# Designing a minibinder for a Pseudomonas immunity protein 30 domain-containing protein

Target sequence: MKSDALTDTLLKLENAFNDSGEGAVRRIDACIAEVAQLADPASIGPLLSLLDDEAEYDVVMYSLIHAAEHFADPVYVPALLAALPGLLEHSPRWAQVLFTRVLNSEPARLEMVRALREAAAAVKAAALELANSINQQSPEFLAKTMVILVAAQPAA

Starting binder: MISEEEDKKIFKMLKKLIKDFIKKGISYLEAFMLLTKVIMEILEKYGLIDDDKEMMKFLERVGKFFEKNYEKLLKKLKK

The two are predicted to dock like this:
């Protein structure tokens, strides 16, 4: 069970997303900052779940990403991987943004390799799908995605 | 670990595979995926699959080699 503070703060954030009136960006950013101040790794999944390819405000999406990415790679990367199947289903554009940001950081990419070896089949499948999509759109990533293709292979 | 001699043999074989893929009309991305399967066997043979940092370094070299050689060989073979 999440702490009462995290649960309450996440509820405020969700409500801010549902209130699209004047000042919406400022209110959402303030709620994201409150979540970030708790420094609770359990916030990563919920923050990422609010990503939306059809969002009116891209700046708010990046605020969510930055709040999640604030955690160290050994904390952030496994949480991102766990979220990937849901992200691919609901927010594939943002899933690709998050994934490529990890690929562009050698330390984060190494953590992803390590986490993928131990990941559930659904997570491995999501990572493979993203790697293939990236290869189709941005062939300059081939050296980085080859690592993912290798790490996400099922155990024999 | 891979000796300098074995490294040269590996990359000579990879170049031949890329040439064969092109001759068969295999696309850039499909050739990359097929090459990845061959690389899995190499990583296991030389124990690189168990050393994440060394594995990543080797795979980066393979990816750059593929990118450089596929385009060059494609131009040669289309004449």
């Amino acid at each position: 069970m999440k702490s009462d503070a995290l649960t309450d703060t996440l509820l405020k954030l969700e409500n801010a997303f549902n209130d699209s009136g004047e000042g919406a960006v400022r209110r959402i950013d303030a709620c994201i900052a409150e979540v970030a101040q708790l420094a609770d790794p359990a916030s990563i999944g919920p923050l990422l779940s609010l990503l939306d390819d059809e969002a009116e405000y891209d700046v708010v999406m990046y605020s969510l990403i930055h709040a999640a990415e604030h955690f160290a790679d050994p904390v952030y990367v496994p949480a991102l991987l766990a979220a990937l199947p849901g992200l691919l289903e609901h927010s594939p554009r943002w899933a690709q943004v998050l994934f490529t940001r990890v690929l562009n950081s050698e330390p984060a990419r190494l953590e992803m390799v390590r986490a993928l070896r131990e990941a559930a089949a659904a997570v491995k499948a999501a990572a493979l799908e993203l790697a293939n999509s990236i290869n189709q759109q941005s062939p300059e990533f081939l050296a980085k995605t080859m690592v993912i293709l290798v790490a996400a292979q099922p155990a024999a | 670990m891979i000796s300098e001699e074995e490294d040269k043999k590996i990359f000579k074989m990879l170049k031949k595979l890329i040439k064969d893929f092109i001759k068969k009309g295999i696309s850039y991305l499909e050739a990359f995926m097929l090459l990845t399967k061959v690389i899995m066997e190499i990583l296991e043979k030389y124990g690189l699959i168990d050393d994440d940092k060394e594995m990543m370094k080797f795979l980066e070299r393979v990816g750059k080699f593929f990118e450089k050689n596929y385009e060059k060989l494609l131009k040669k073979l289309k004449k």

All structures and binding effects here are computed, not measured.

## L59F+E60I

Q: Binder L59 rests against target M146, V147 and V150, and E60 against A143. Would L59F+E60I bind less well than the starting design?

A: Yes, less well by prediction, so the starting design remains the current lead. No reliable bound structure emerges, which leaves the cause unclear.

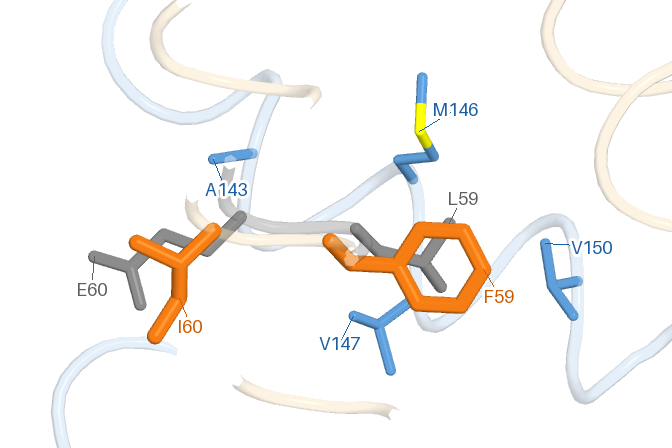
L59F+E60I laid onto the earlier pose near target A143, M146, V147 and V150, with old side chains gray, new ones orange and target residues blue. In every panel, a dashed line is a polar contact in that particular model; some don't hold up in repeat predictions, and the text doesn't count them.

## M33K+I39L+D52A

Q: Binder M33 touches target L149, I39 has no stable contact, and D52 forms salt bridges with R114 and R117. Is binding preserved in M33K+I39L+D52A?

A: Preserved and improved in the model, and this becomes the current lead. K33 loses its contact, L39 reaches target M146, and A52 lies against R114. The new nonpolar packing may outweigh the lost salt bridges.

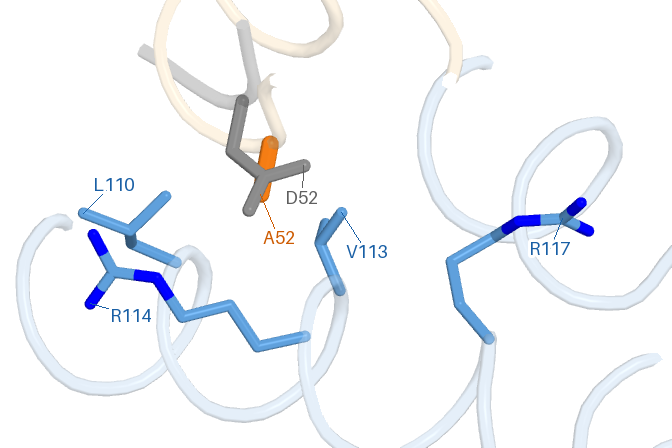
D52A beside target L110, V113, R114 and R117.

## T36P+E67Q

Q: Binder T36 meets target L149 and V150, while E67 grazes P139, E140 and L142. Would swapping in T36P+E67Q be an upgrade?

A: Yes, a predicted upgrade, and both edits carry forward. P36 adds target Q153, Q67 settles against L142, and binder L35 reaches M146. Removing a negative charge near target E140 may help.

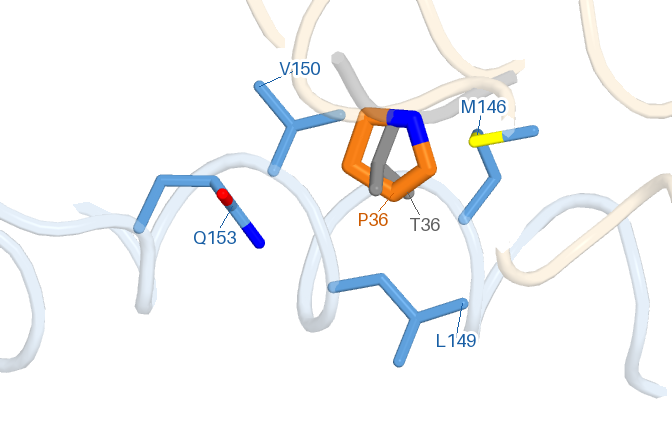
T36P with target M146, L149, V150 and Q153.

## F32W+K33R+L59S

Q: Binder F32 covers target L142, M146 and L149, K33 now touches N132, and L59 meets V147 and V150. Up, down or flat: binding after F32W+K33R+L59S?

A: Flat, as computed, so the current lead stands. R33 keeps target N132, while W32 loses L149 and S59 loses V150. Those contacts may be dispensable, or the edits may offset each other.

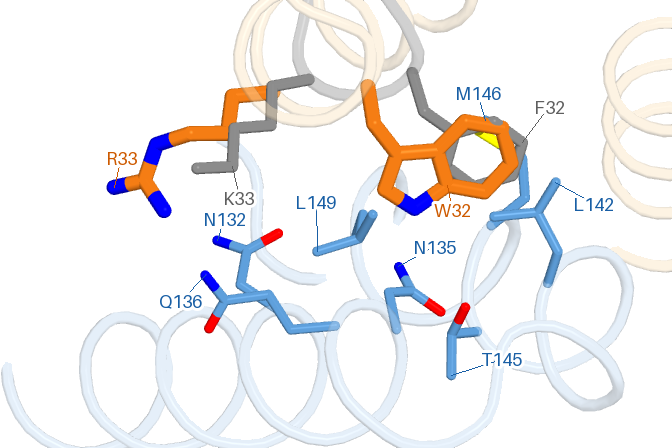
F32W+K33R near target N132, L142, M146 and L149.

## Y28F+L59P+K64E

Q: Binder Y28 touches target L142, L59 touches V147 and V150, and K64 touches A143. Which binds more strongly, Y28F+L59P+K64E or the current lead?

A: The current lead, by a wide predicted margin. The variant has no trustworthy pose. Proline may distort the binder's third helix, and E64 could repel target E140.

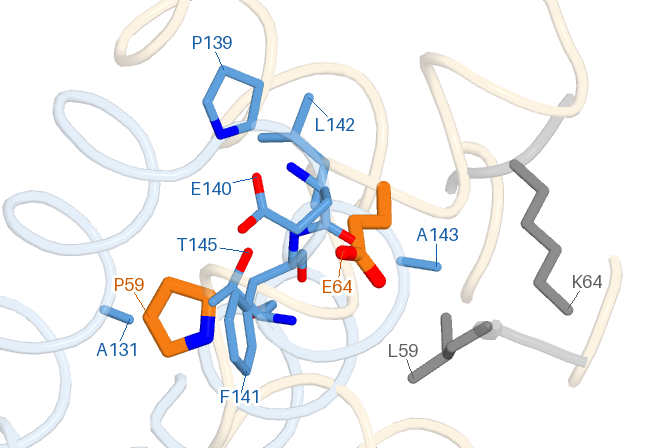
L59P+K64E laid onto the earlier pose near target E140, L142 and A143.

## K33Y+L35I+I49Q

Q: Binder K33 contacts target N132, L35 contacts M146, and loop residue I49 brushes R117. Would K33Y+L35I+I49Q bind less well?

A: No, about as well in the model, and the current lead stays. Y33 adds a hydrogen bond to target N132, I35 keeps M146, and Q49 only skims R117. These positions seem tolerant of such swaps.

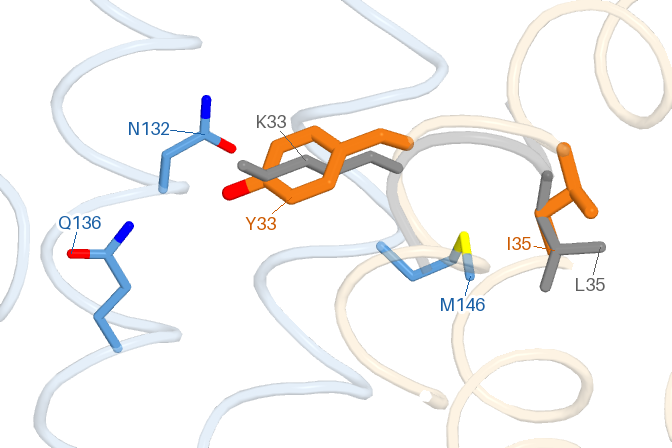
K33Y+L35I with target N132, Q136 and M146.

## L39W+Q67I

Q: Binder L39 sits against target M146 and V150, and Q67 against L142. Is binding preserved in L39W+Q67I?

A: No, predicted binding is reduced, and the variant is dropped. I67 keeps target L142, but W39 loses V150 and binder M55 loses A151. Tryptophan may be too bulky here, or β-branched isoleucine may suit position 67 poorly.

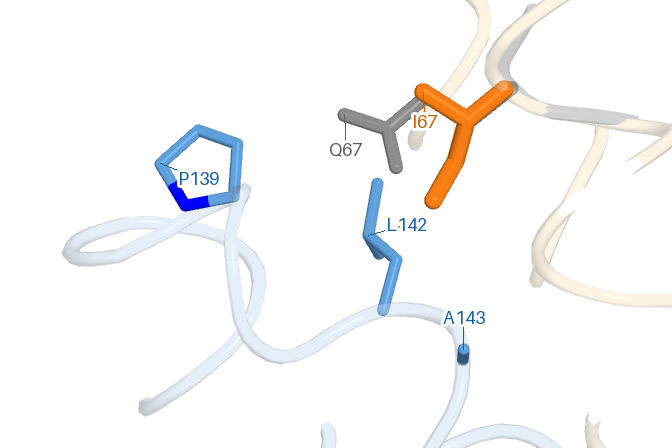
Q67I beside target P139, L142 and A143.

## M40K+E60R

Q: Binder M40 touches target V150 and Q153, while E60 touches V147 and forms a salt bridge with R109. Would M40K+E60R be an upgrade?

A: No, a computed downgrade, so the current lead holds. K40 trades target V150 for a hydrogen bond to the P154 backbone. R60 pairs with target E106 but sits near positive R109, a plausible source of repulsion.

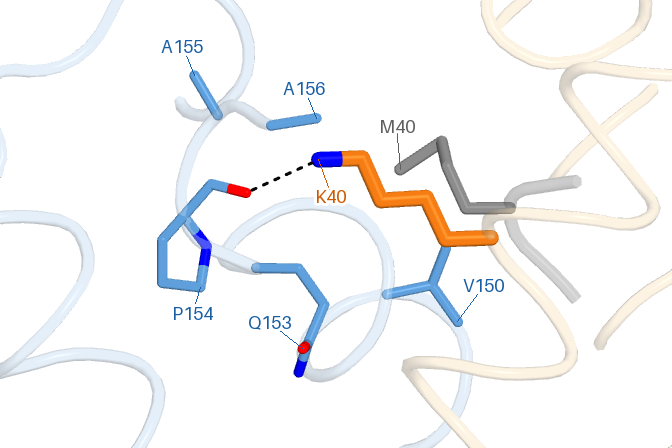
M40K near target V150, Q153 and P154.

## F32W+L43F

Q: Binder F32 lies across target L142, M146 and L149, and L43 grazes V150. Up, down or flat after F32W+L43F?

A: Sharply down in the prediction, and neither edit is kept. W32 retains those contacts and hydrogen-bonds to the target L142 backbone, while F43 presses on V150. The contacts don't explain the drop. Since W32 was tolerated alongside K33R+L59S, F43 or the combined bulk is suspect.

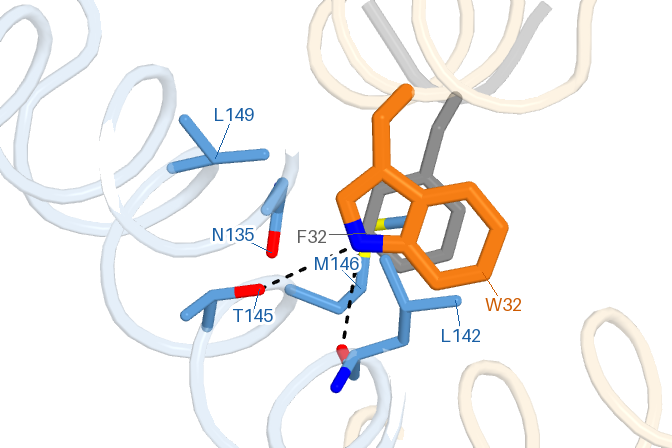
F32W with target L142, T145, M146 and L149.

## Y28F+M55V+Q67I

Q: Binder Y28 and Q67 both touch target L142, and M55 touches A151. How does Y28F+M55V+Q67I rank against the current lead?

A: The current lead is predicted to bind more strongly and stays. F28 and I67 keep target L142, but V55 loses A151 and only brushes R117. Valine may be too short, though Q67I also appeared in an earlier setback.

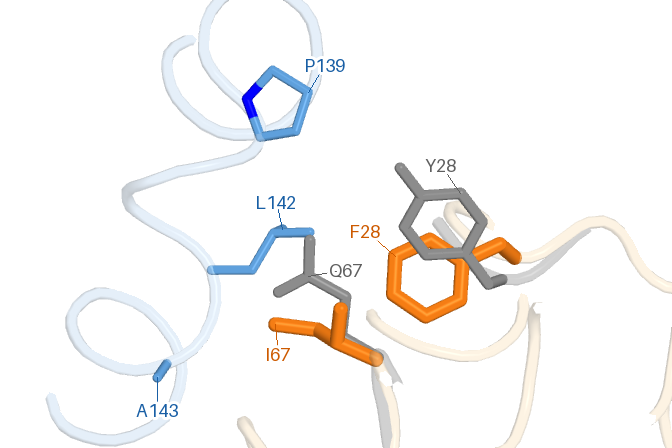
Q67I+Y28F near target P139, L142 and A143.

## F32R+L35A

Q: Binder F32 contacts target L142, M146 and L149, and L35 also contacts M146. Would F32R+L35A bind less well?

A: Yes, less well as modelled, so it is set aside. R32 hydrogen-bonds to target T145 and the L142 backbone but leaves L149, and A35 loses M146. The new bonds may not repay placing a charge on a nonpolar patch and stripping away leucine.

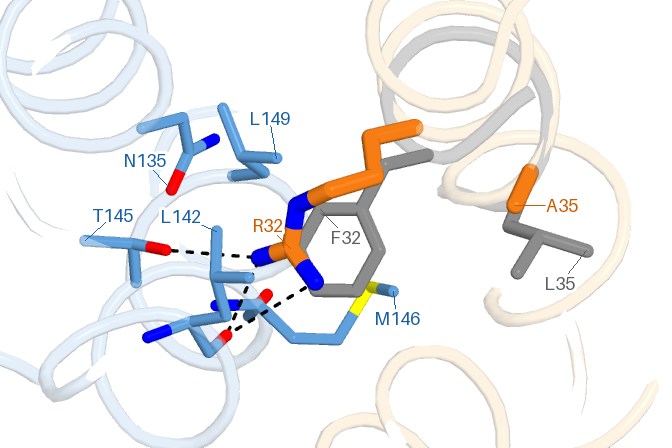
F32R+L35A beside target N135, L142, T145, M146 and L149.

## F32T+L59S

Q: Binder F32 spans target L142, M146 and L149, and L59 meets V147 and V150. Is binding preserved in F32T+L59S?

A: Preserved and greatly improved, the model says, making this the current lead. T32 touches only target L142, S59 meets M146 and V147, and binder Q67 gains a hydrogen bond to the E140 backbone. Smaller side chains may let the helices seat better. L59S gave no gain with F32W+K33R, so T32 or the pairing probably matters.

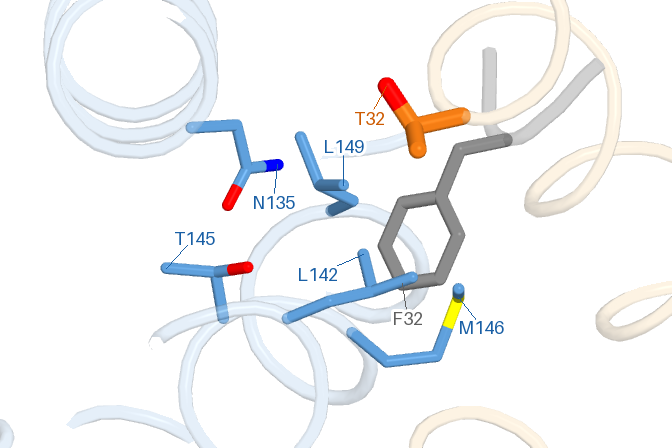
F32T with target L142, T145, M146 and L149.

## Y28F+L29I+Q67M

Q: Binder Y28 touches target P139 and L142, and L29 touches N135 and Q136. Q67 lies against E140 and L142 and hydrogen-bonds to the P139 and E140 backbone. Would Y28F+L29I+Q67M be an upgrade?

A: No, more of a wash by prediction, leaving the current lead in place. F28 keeps its contacts and I29 loses target N135. M67 gives up the hydrogen bonds but adds packing against A143, which may compensate.

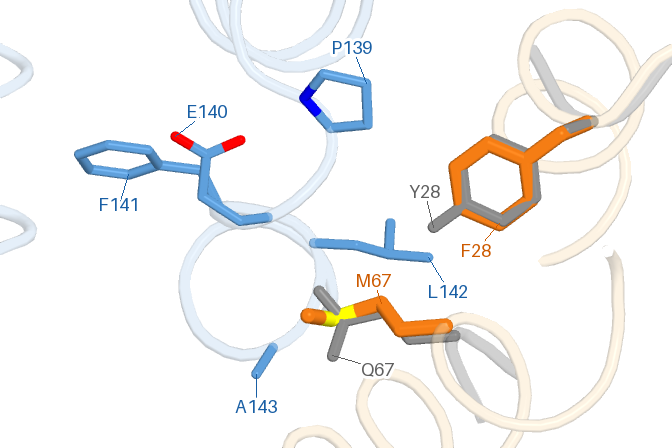
Q67M+Y28F near target P139, E140, L142 and A143.

## P36A+M40K+Y70F

Q: Binder P36 meets target L149, V150 and Q153, M40 meets V150 and Q153, and Y70 has no lasting contact. Up, down or flat after P36A+M40K+Y70F?

A: Up, as computed, and all these edits join the current lead. A36 keeps target L149, and its backbone hydrogen-bonds to Q153. K40 keeps its contacts and bonds to the P154 backbone, while F70 stays off the target. Alanine probably suits the helix better than proline, and the earlier M40K setback may have come from E60R.

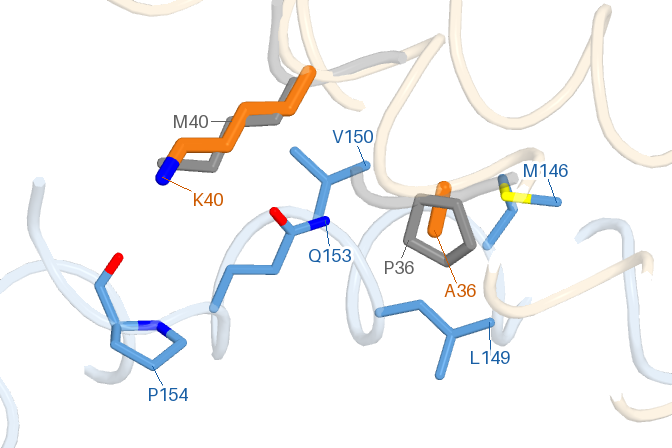
P36A+M40K with target L149, V150, Q153 and P154.

## Y28E+Q67M

Q: Binder Y28 touches target P139, while Q67 contacts E140 and L142 and hydrogen-bonds to the P139 and E140 backbone. Which binds more strongly, Y28E+Q67M or the current lead?

A: Neither; they look equivalent in the model, so nothing changes. E28 only grazes target P139, and M67 again exchanges hydrogen bonds for contact with A143. The ring at position 28 seems dispensable.

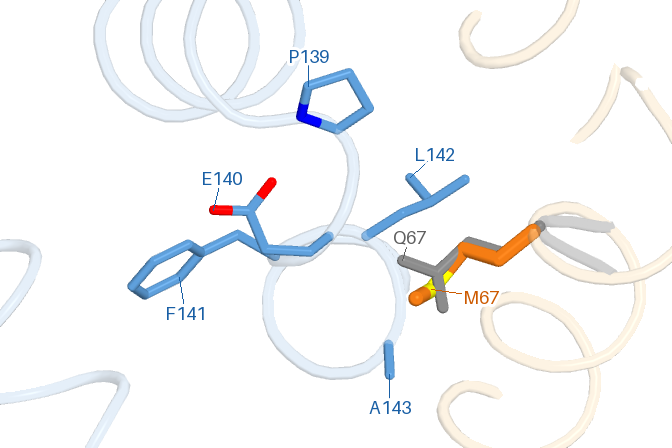
Q67M beside target P139, E140, L142 and A143.

## L29A+L35R+D50S

Q: Binder L29 rests on target N132 and Q136, L35 rests on M146, and loop residue D50 brushes R117. Would L29A+L35R+D50S bind less well?

A: Yes, far less well by prediction, and it is discarded. All the new side chains merely skim the target, while binder T32 loses L142 and S59 loses M146. Removing these leucines probably loosens the nonpolar packing.

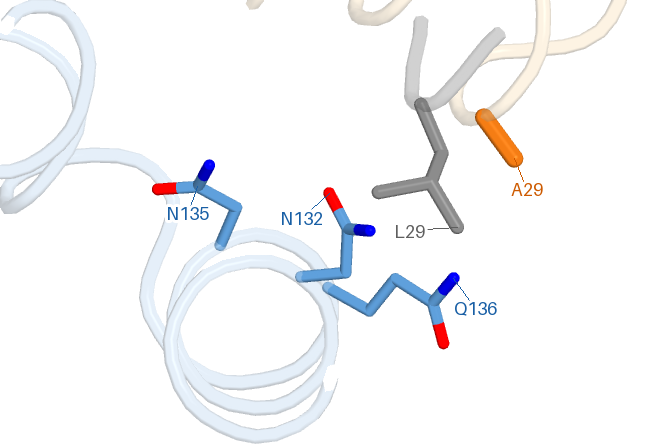
L29A near target N132, N135 and Q136.

## What this target wants

The best design carries F32T+M33K+T36A+I39L+M40K+D52A+L59S+E67Q+Y70F. It is predicted to bind far better than the start, with a confidently modelled interface.

Final binder: MISEEEDKKIFKMLKKLIKDFIKKGISYLEATKLLAKVLKEILEKYGLIDDAKEMMKFSERVGKFFQKNFEKLLKKLKK

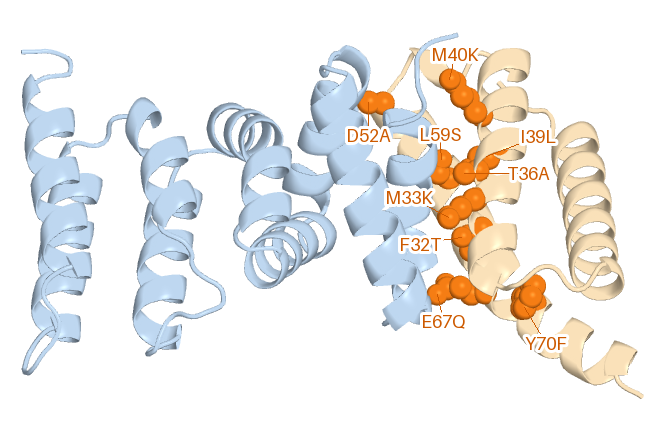
The final complex, target pale blue and binder pale orange, with side chains that differ from the start as orange spheres.

The predictions favor covering the target's nonpolar L142, M146, V147, L149 and V150 with the binder's second and third helices. Edits always came in groups, so preferences at single positions are inferences.

On the binder, the models favor medium-sized nonpolar side chains at L35, L39, L43, M55 and M56, with L29 against target N132 and Q136, and F66 against L142. Small residues suit 32, 36 and 59. At the edges, K40 and Q67 hydrogen-bond to the target backbone, although methionine also serves at 67. Positions 28 and 33 look tolerant.

The predictions discourage large aromatics at binder 39, 43 and 59, proline at 59, arginine at 32, 35 and 60, isoleucine at 67, and trimming 29, 35 or 55. They appear to reward a close overall fit more than added bulk or extra hydrogen bonds.